A methionine stands at the very start of the target chain, on the edge of a site made mostly of beta strands. The target was an ABM domain-containing protein from Roseobacteraceae, and the binder was a helical minibinder of 64 residues. Nobody measured binding here; every structure and outcome came from computational prediction.

The target sequence: MFIRRTTYRLKPDIDQPGFERDMRANIRPEAFEGFVSAAHVPNDDGSWTVVALWETKVEAMAALPRIRAEWDKVQHQLTAPPIVETAGVGVWEPG

The starting binder: DEEDYDDEEEMRQQAAMVEEVLEQLDKMVKKNPGLRKNRAFRRFVRFLERLLARLERRLREEAQ

Predicted structure:
Amino acid sequence: MFIRRTTYRLKPDIDQPGFERDMRANIRPEAFEGFVSAAHVPNDDGSWTVVALWETKVEAMAALPRIRAEWDKVQHQLTAPPIVETAGVGVWEPG
Amino acid sequence: DEEDYDDEEEMRQQAAMVEEVLEQLDKMVKKNPGLRKNRAFRRFVRFLERLLARLERRLREEAQ
């Protein structure tokens, strides 16, 4: 099992439940080898963290380019680029 | 014989992340006790708890 965290902050006019539903539809377990499940967790400062579980590190890392592409599609709904933690360190800089 | 992690440092980083997430999930339950009855939520928490226990066990074994 391998865990990845991605922290994001929605623009004020974006509905979080709707955003979460859309992300779940775009990043489905059956579309990604080794993806187990994910949860969106609210942070105290108003940001959110999606916690993703993968069967192996190899699979989690192999999925990164496709996962990055899905986040790029929704970046206009965010106030800043998402912060990604794959092995305790990792920030996706703006493309 | 491929393991999930490259080394002990990575296992420590993974364990730290899981501990932090479990604390966040506990806060969510305190604000919304009904989450305790949600099957998907409970399953996710159970996965994290088992992962943390496995990581902590392996880290103790590496330290010996």

In the starting model, the binder's first helix ran past the target's Lys57, Ala87, Phe2, Ile3, Arg5 and Val41. Its third helix lay over the target's strand from Val36 to Ala39, along with Val51, Leu53 and that opening methionine, Met1. Each variant was built on the best design so far, which I'll call the reference. Substituted residues always belong to the binder, and the residues they touch belong to the target.

We began with V18A+F47L+L51Y. Val18 had rested on Ile3, Phe47 on Met1, Val36 and Leu53, and Leu51 on Met1. In this variant, the predicted interaction with the target was strengthened. Tyr51 lay against Met1 and Ile3 and hydrogen-bonded to the Met1 backbone, while Leu47 kept only Leu53 and Ala18 just grazed Ile3. The binder's Leu48 now reached Ile3 too. The two smaller side chains may have made room for the tyrosine, though no single substitution could claim the gain. This design became the reference.

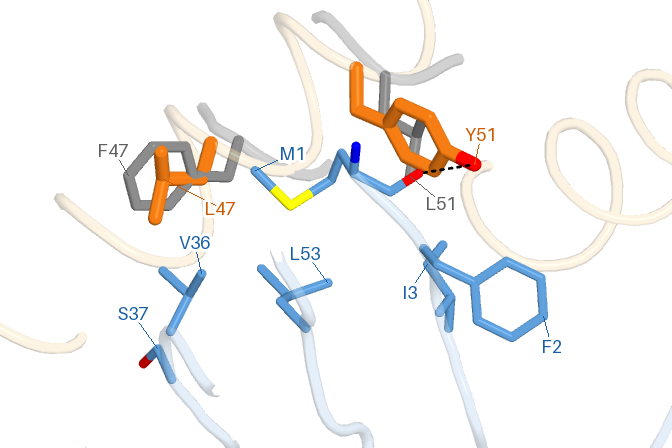
F47L and L51Y near the target's Met1, Ile3, Val36 and Leu53, with old side chains in gray, new ones in orange and target residues in blue. Throughout, dashed lines are the polar contacts of just the one model drawn; the text counts only contacts that most of the models share.

Next came E2A+Q13M+Y51R. Glu2 had no steady partner, Gln13 touched Ala87, and Tyr51 held Met1 and Ile3. For this variant, predicted binding was lower. Met13 added contact with Val89, and Arg51 stayed on Met1 and formed a salt bridge with Glu55, but it lost Ile3 and the backbone hydrogen bond. A charge at this largely nonpolar spot may have been a poor trade, even with a partner available.

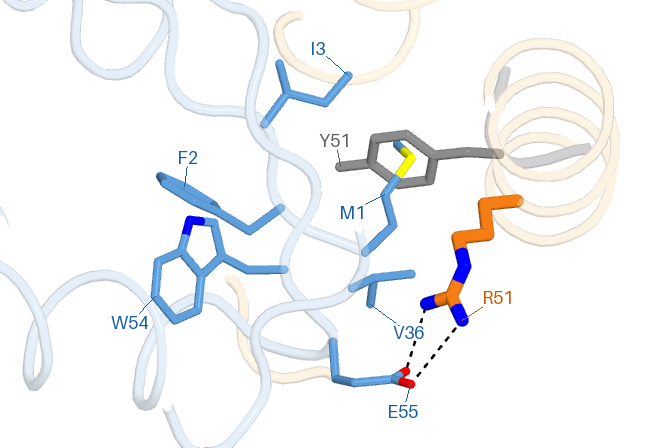
Y51R beside the target's Met1, Ile3 and Glu55.

In V21A+L48N+Y51Q, the outgoing Val21 had touched the target's Val51, Leu48 had touched Ile3, and Tyr51 had covered Met1 and Ile3. What these substitutions did to modelled binding was leave it about as it was. Ala21 still reached Val51, Asn48 turned to Leu53, and Gln51 kept the hydrogen bond to Met1. An aromatic ring was apparently not essential at position 51.

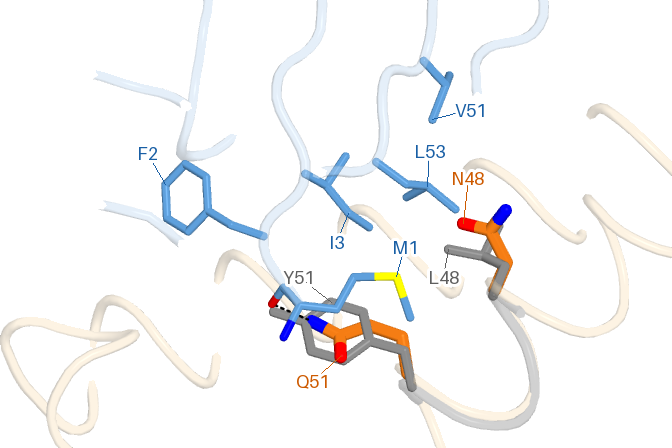
Y51Q and L48N among the target's Met1, Ile3, Val51 and Leu53.

M17Y+F44V+Y51I replaced Tyr51 at Met1, Met17 on Ile3 and Arg5, and Phe44, which spread across Ser37, Ala38, Ala39, Val51 and Leu53. Predicted affinity decreased sharply from the reference. Yet Tyr17 gained hydrogen bonds to Arg5 and the Glu85 backbone, and Val44 touched the same residues as the phenylalanine. Ile51 made no hydrogen bond, and the binder's Gln14 lost its bond to the Ile3 backbone. Those losses may have mattered, and valine probably filled its patch less well than a broad ring.

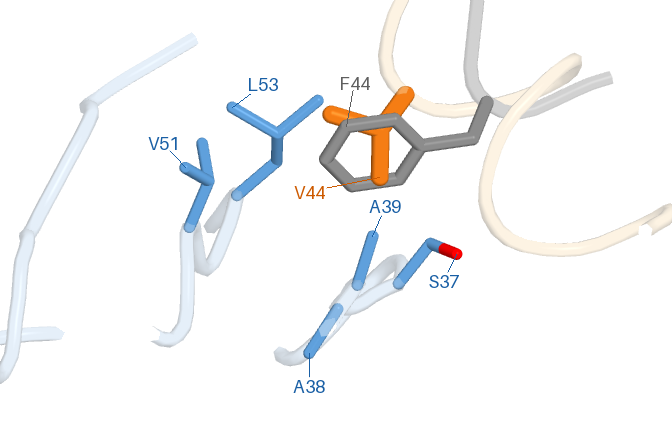
F44V over the target's Ser37, Ala38, Ala39, Val51 and Leu53.

Then we had E2I+Q24D+L48R. Glu2 was free, Gln24 lay on Val41 and hydrogen-bonded to Asn43, and Leu48 met Ile3. The combination likely made a far looser binder. The model could not place it with confidence, so there were no new contacts to read. Arginine among nonpolar side chains was one plausible cause, and aspartate near the target's acidic Asp44 was another.

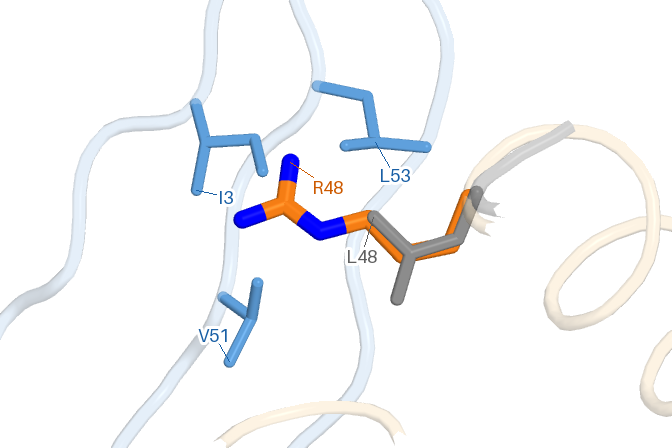
L48R near the target's Ile3, Val51 and Leu53, with the variant laid onto the earlier design's pose.

D1G+Y5E+F44S changed Asp1 and Tyr5, neither in steady contact, along with Phe44 on its strand patch. It was predicted to be highly detrimental to binding. Gly1 and Glu5 stayed clear of the target, and Ser44 only brushed Ser37 and Ala39. Alanines offer a low, flat surface that a ring can cover, and a small polar serine probably left it bare.

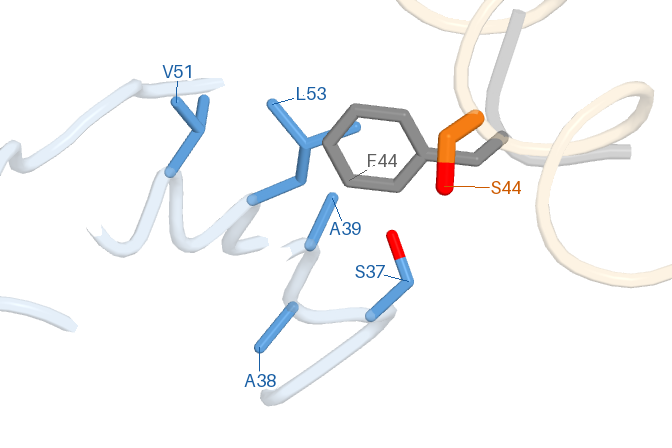
F44S facing the target's Ser37, Ala38, Ala39, Val51 and Leu53.

D1N+E10I+L47Q involved the free Asp1, Leu47 on Leu53, and Glu10, which touched Phe2 and formed a salt bridge with Lys57. In this variant, the computed interaction was essentially preserved. Asn1 stayed free, Ile10 leaned on Lys57, and Gln47 still met Leu53. The salt bridge seemed dispensable, perhaps because exposed charges are already well served by water.

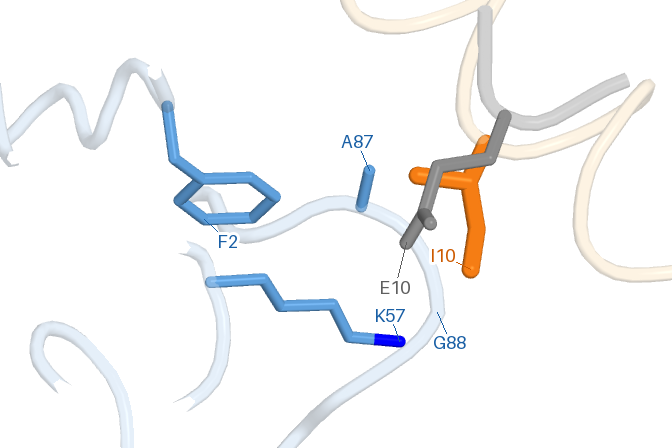
E10I beside the target's Phe2, Lys57 and Ala87.

Consider Q14T+M17F+Y51F. Gln14 had touched Phe2 and Ile3 and hydrogen-bonded to the Ile3 backbone, Met17 had lain on Ile3 and Arg5, and Tyr51 had bonded to Met1. Here predicted binding was much lower, and the binder shifted on the target. Thr14 scarcely reached Ile3, Phe17 extended to Val51, and Phe51 kept Met1 and Ile3 without a hydrogen bond. Losing both links to the target's backbone may have let the helices slide.

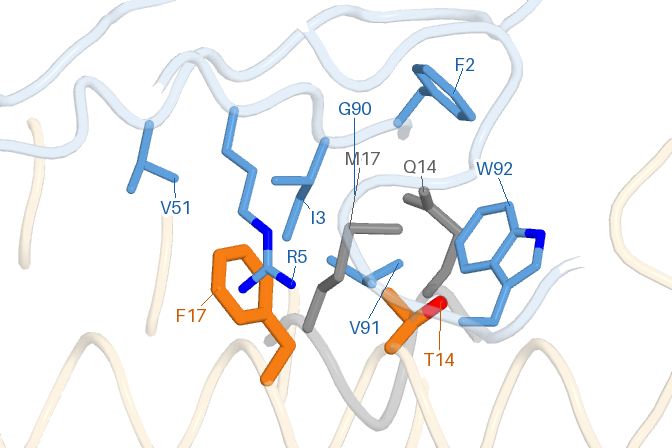
M17F and Q14T near the target's Phe2, Ile3, Arg5 and Val51.

Q13I+V21Q+F44L took Gln13 from Ala87, Val21 from the target's Val51, and Phe44 from its patch. What this did to predicted binding was weaken it greatly. No reliable placement emerged. A longer polar side chain at 21 or the missing ring at 44 could have been responsible, but there were no contacts to decide the matter.

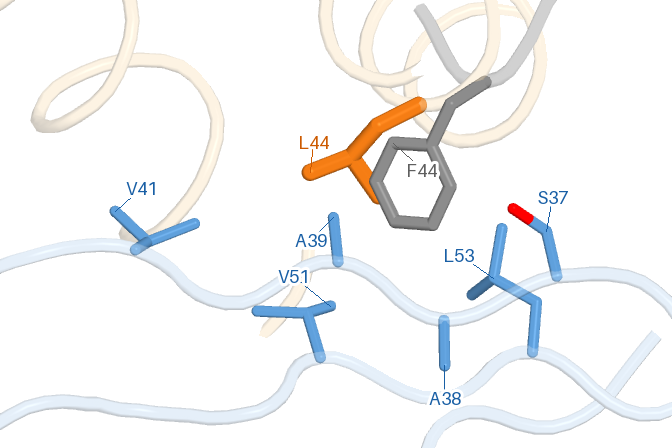
F44L with the target's Ser37, Ala38, Ala39, Val51 and Leu53.

In A18V+V21T+Y51L, Ala18 had been grazing Ile3, Val21 touching the target's Val51, and Tyr51 holding Met1 and Ile3. Expected affinity was roughly maintained relative to the reference. Val18 regained Ile3, Thr21 kept Val51, and Leu51 touched only Met1. So the tyrosine's hydrogen bond could be spared, possibly because the valine made up some packing.

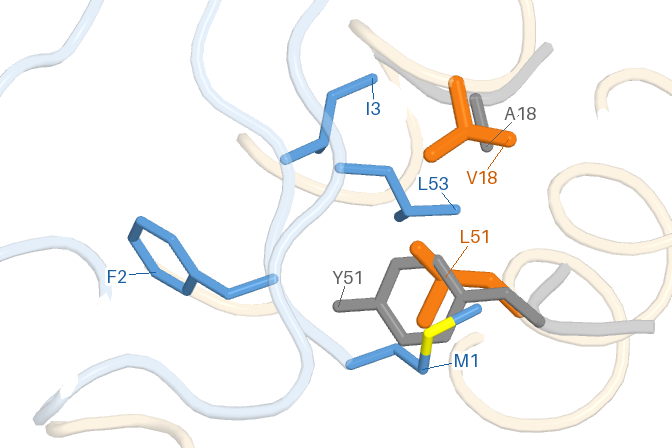
Y51L and A18V around the target's Met1, Phe2, Ile3 and Leu53.

D4Q+Q13V+Q14I altered the free Asp4, Gln13 on Ala87, and Gln14 with its hold on Phe2 and Ile3. This likely made the binder much looser. Gln4 found no partner, Val13 brushed Gly88, and Ile14 met Phe2, Ala87 and Gly88 but left Ile3. An isoleucine side chain cannot hydrogen-bond to a strand's backbone, which may explain much of the loss.

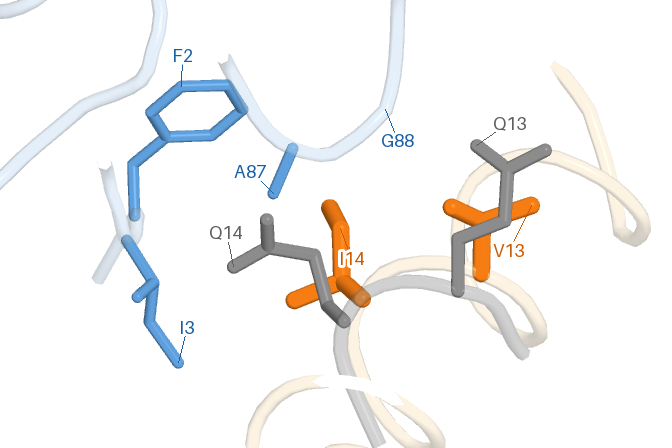
Q14I and Q13V beside the target's Phe2, Ile3, Ala87 and Gly88.

With E10Q+L25M+F44W, the old residues were Glu10, paired with Lys57, Leu25, just within reach of Val41, and Phe44 on the strands. The set was predicted to be strongly detrimental. Gln10 hydrogen-bonded to Lys57, Met25 settled on Val41, and Trp44 covered the same patch as before, so the contacts explained little. The binder's Gln14 did lose its packing against Ile3, and the larger ring may have propped the binder slightly away.

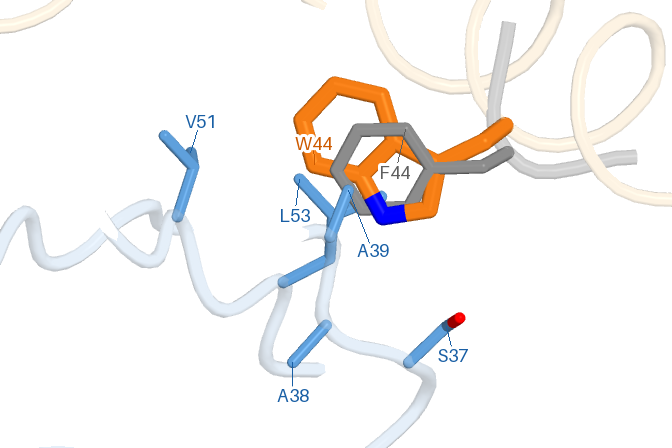
F44W over the target's Ser37, Ala38, Ala39, Val51 and Leu53.

D1P+L48P+Y51D replaced the free Asp1, Leu48 on Ile3, and Tyr51 on Met1 and Ile3. In this variant, the modelled interaction was severely weakened, and the binder took a different pose. Pro1 made no steady contact, Pro48 skimmed Met1 and Leu53, and Asp51 touched only Met1. Proline probably disturbed the third helix, while aspartate brought a charge to a nonpolar surface.

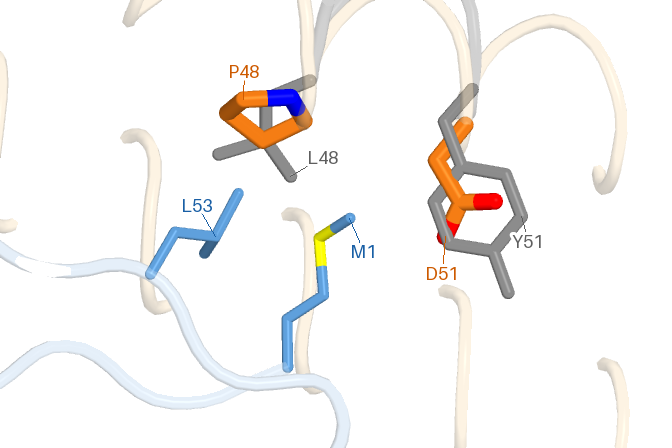
Y51D and L48P near the target's Met1 and Leu53, with the old binder laid onto the new pose.

In D4H+M28L+F44L, Asp4 had no partner, Met28 lay across Val41 and Pro42, and Phe44 spanned its patch. Predicted binding was lower. His4 stayed free, Leu28 kept only Pro42, and Leu44 kept only Leu53. The binder's Arg43 gained a hydrogen bond to the Val36 backbone, but that apparently did not repay the lost nonpolar coverage.

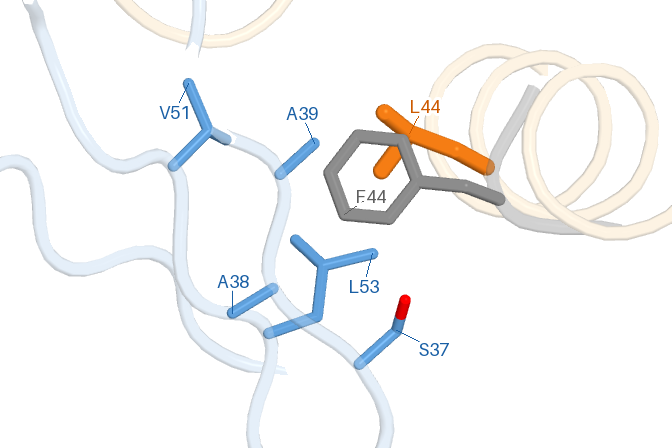
F44L beside the target's Ser37, Ala38, Ala39, Val51 and Leu53.

D1S+D4N+V21T changed Asp1 and Asp4, both without steady contacts, and Val21 on the target's Val51. What it did to predicted binding was strengthen it. Ser1 and Asn4 remained free, Thr21 kept Val51, and the binder's Leu25 now rested on Val41. The contacts gave little explanation, and V21T had already appeared in a neutral variant. Trimming negative charge from the binder's very acidic start may have helped. This design became the new reference.

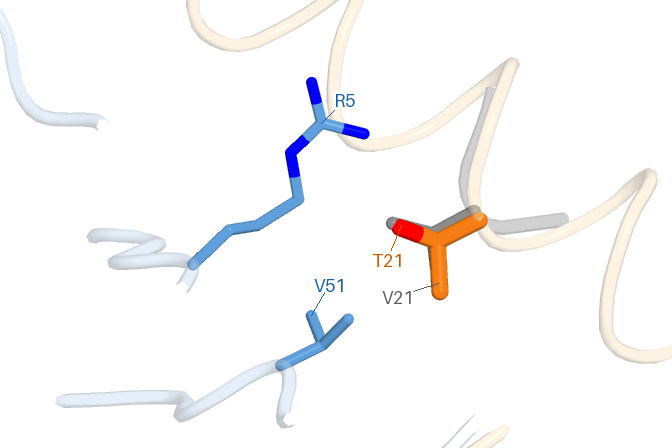
V21T next to the target's Arg5 and Val51.

On that background came Q14A+L25V+L47K. Gln14 had held Phe2 and Ile3, Leu25 had touched Val41, and Leu47 had touched Leu53. Computed affinity decreased steeply. Ala14 and Val25 hardly reached the target, and Lys47 moved to Val36. The loss of Gln14's backbone hydrogen bond was again a suspect, though all three positions gave up contacts.

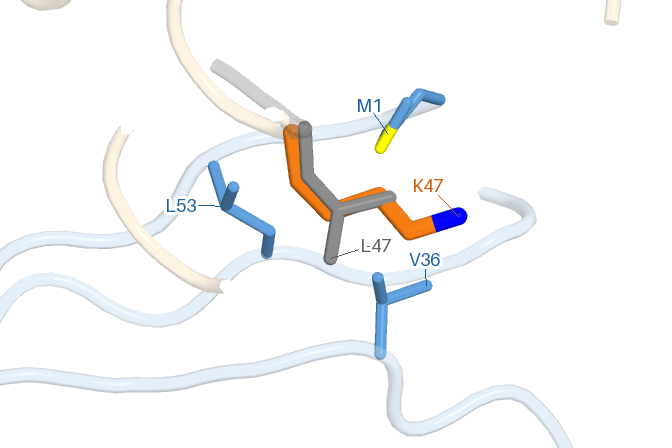
L47K near the target's Met1, Val36 and Leu53.

E10I+Q24M+F44V removed Glu10 from Lys57, Gln24 from Val41 and Asn43, and Phe44 from the strands. The result was likely a far looser binder. Ile10 made only glancing contact, Met24 kept Val41 without the hydrogen bond, and Val44 reached just Ala38 and Ala39. Since E10I had been tolerated earlier, suspicion fell mainly on position 44.

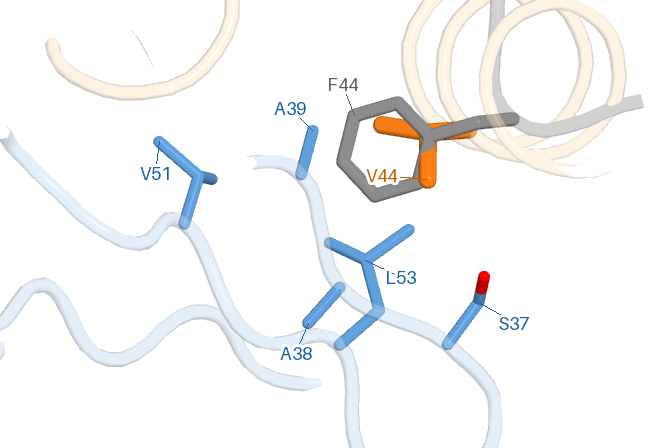
F44V facing the target's Ser37, Ala38, Ala39, Val51 and Leu53.

Then came Q24G+L48V+Y51H. Gln24 had touched Val41 and Asn43, Leu48 had met Ile3, and Tyr51 had covered Met1, Phe2 and Ile3. This was predicted to be about neutral for binding. Gly24 barely reached Val41, Val48 moved to Leu53, and His51 lay on Met1 and Ile3 without a hydrogen bond. The bond to Asn43 therefore seemed optional, and a smaller ring seemed adequate at 51.

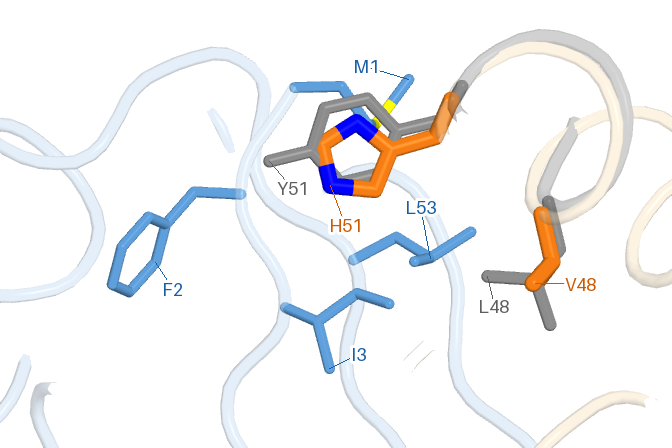
Y51H and L48V among the target's Met1, Phe2, Ile3 and Leu53.

Q14F+M17D+F44Q replaced Gln14 on Phe2 and Ile3, Met17 on Ile3 and Arg5, and Phe44 on its patch. In this variant, the predicted interaction was greatly weakened, and the binder adopted another pose. Phe14 brushed Thr56, Asp17 met Phe2, and Gln44 touched Leu53 while hydrogen-bonding to Ser37 and the Val51 backbone. Those polar contacts apparently could not replace the original fit.

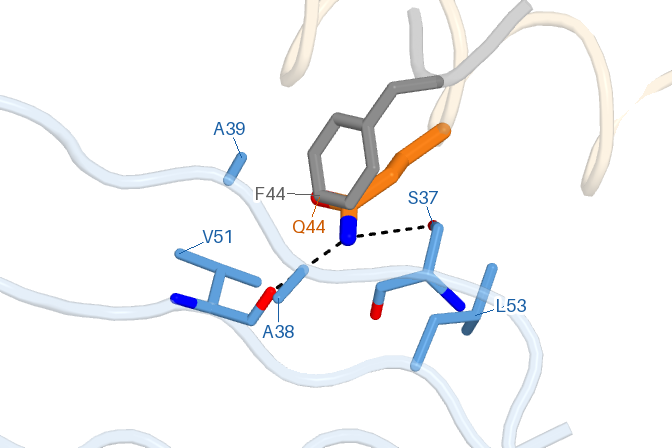
F44Q with the target's Ser37, Ala38, Ala39, Val51 and Leu53.

The best design overall carried D1S+D4N+V18A+V21T+F47L+L51Y. It was predicted to bind better than the start, and its interface was modelled with confidence.

The final binder: SEENYDDEEEMRQQAAMAEETLEQLDKMVKKNPGLRKNRAFRRFVRLLERYLARLERRLREEAQ

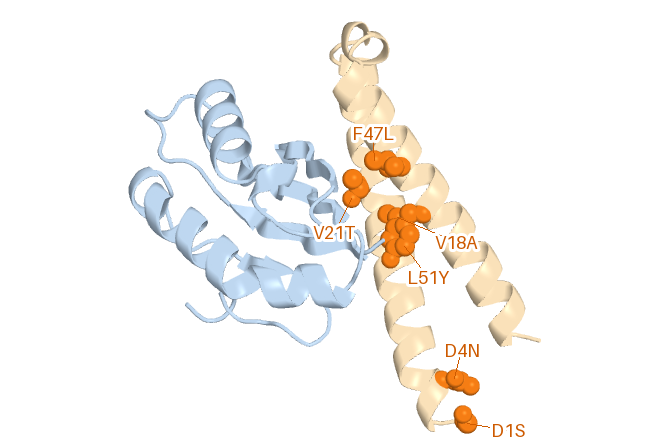
The whole final complex, with the target in pale blue, the binder in pale orange and the side chains that differ from the start as orange spheres.

So what did this target want? The predictions favored phenylalanine at binder position 44, covering the target's Ser37 to Ala39, Val51 and Leu53, and glutamine at 14, bonded to the Ile3 backbone. Every variant that replaced either fared worse, although always alongside other substitutions. Methionine at 17, over Ile3 and Arg5, also seemed worth keeping, but it was only changed together with one of those two. Leu25 and Met28 supplied nonpolar cover around the target's Val41.

Elsewhere the predictions allowed more freedom. Binder position 51 suited an uncharged side chain against Met1, with tyrosine in the best design and glutamine, leucine and histidine tolerated. Position 21 accepted small residues, and 47 and 48 accepted modest uncharged ones. The salt bridge to the target's Lys57 and the hydrogen bond to its Asn43 could each be spared. The models argued against charges at binder positions 47, 48 and 51, proline within the third helix, and trading away Phe44 or Gln14 for new contacts elsewhere.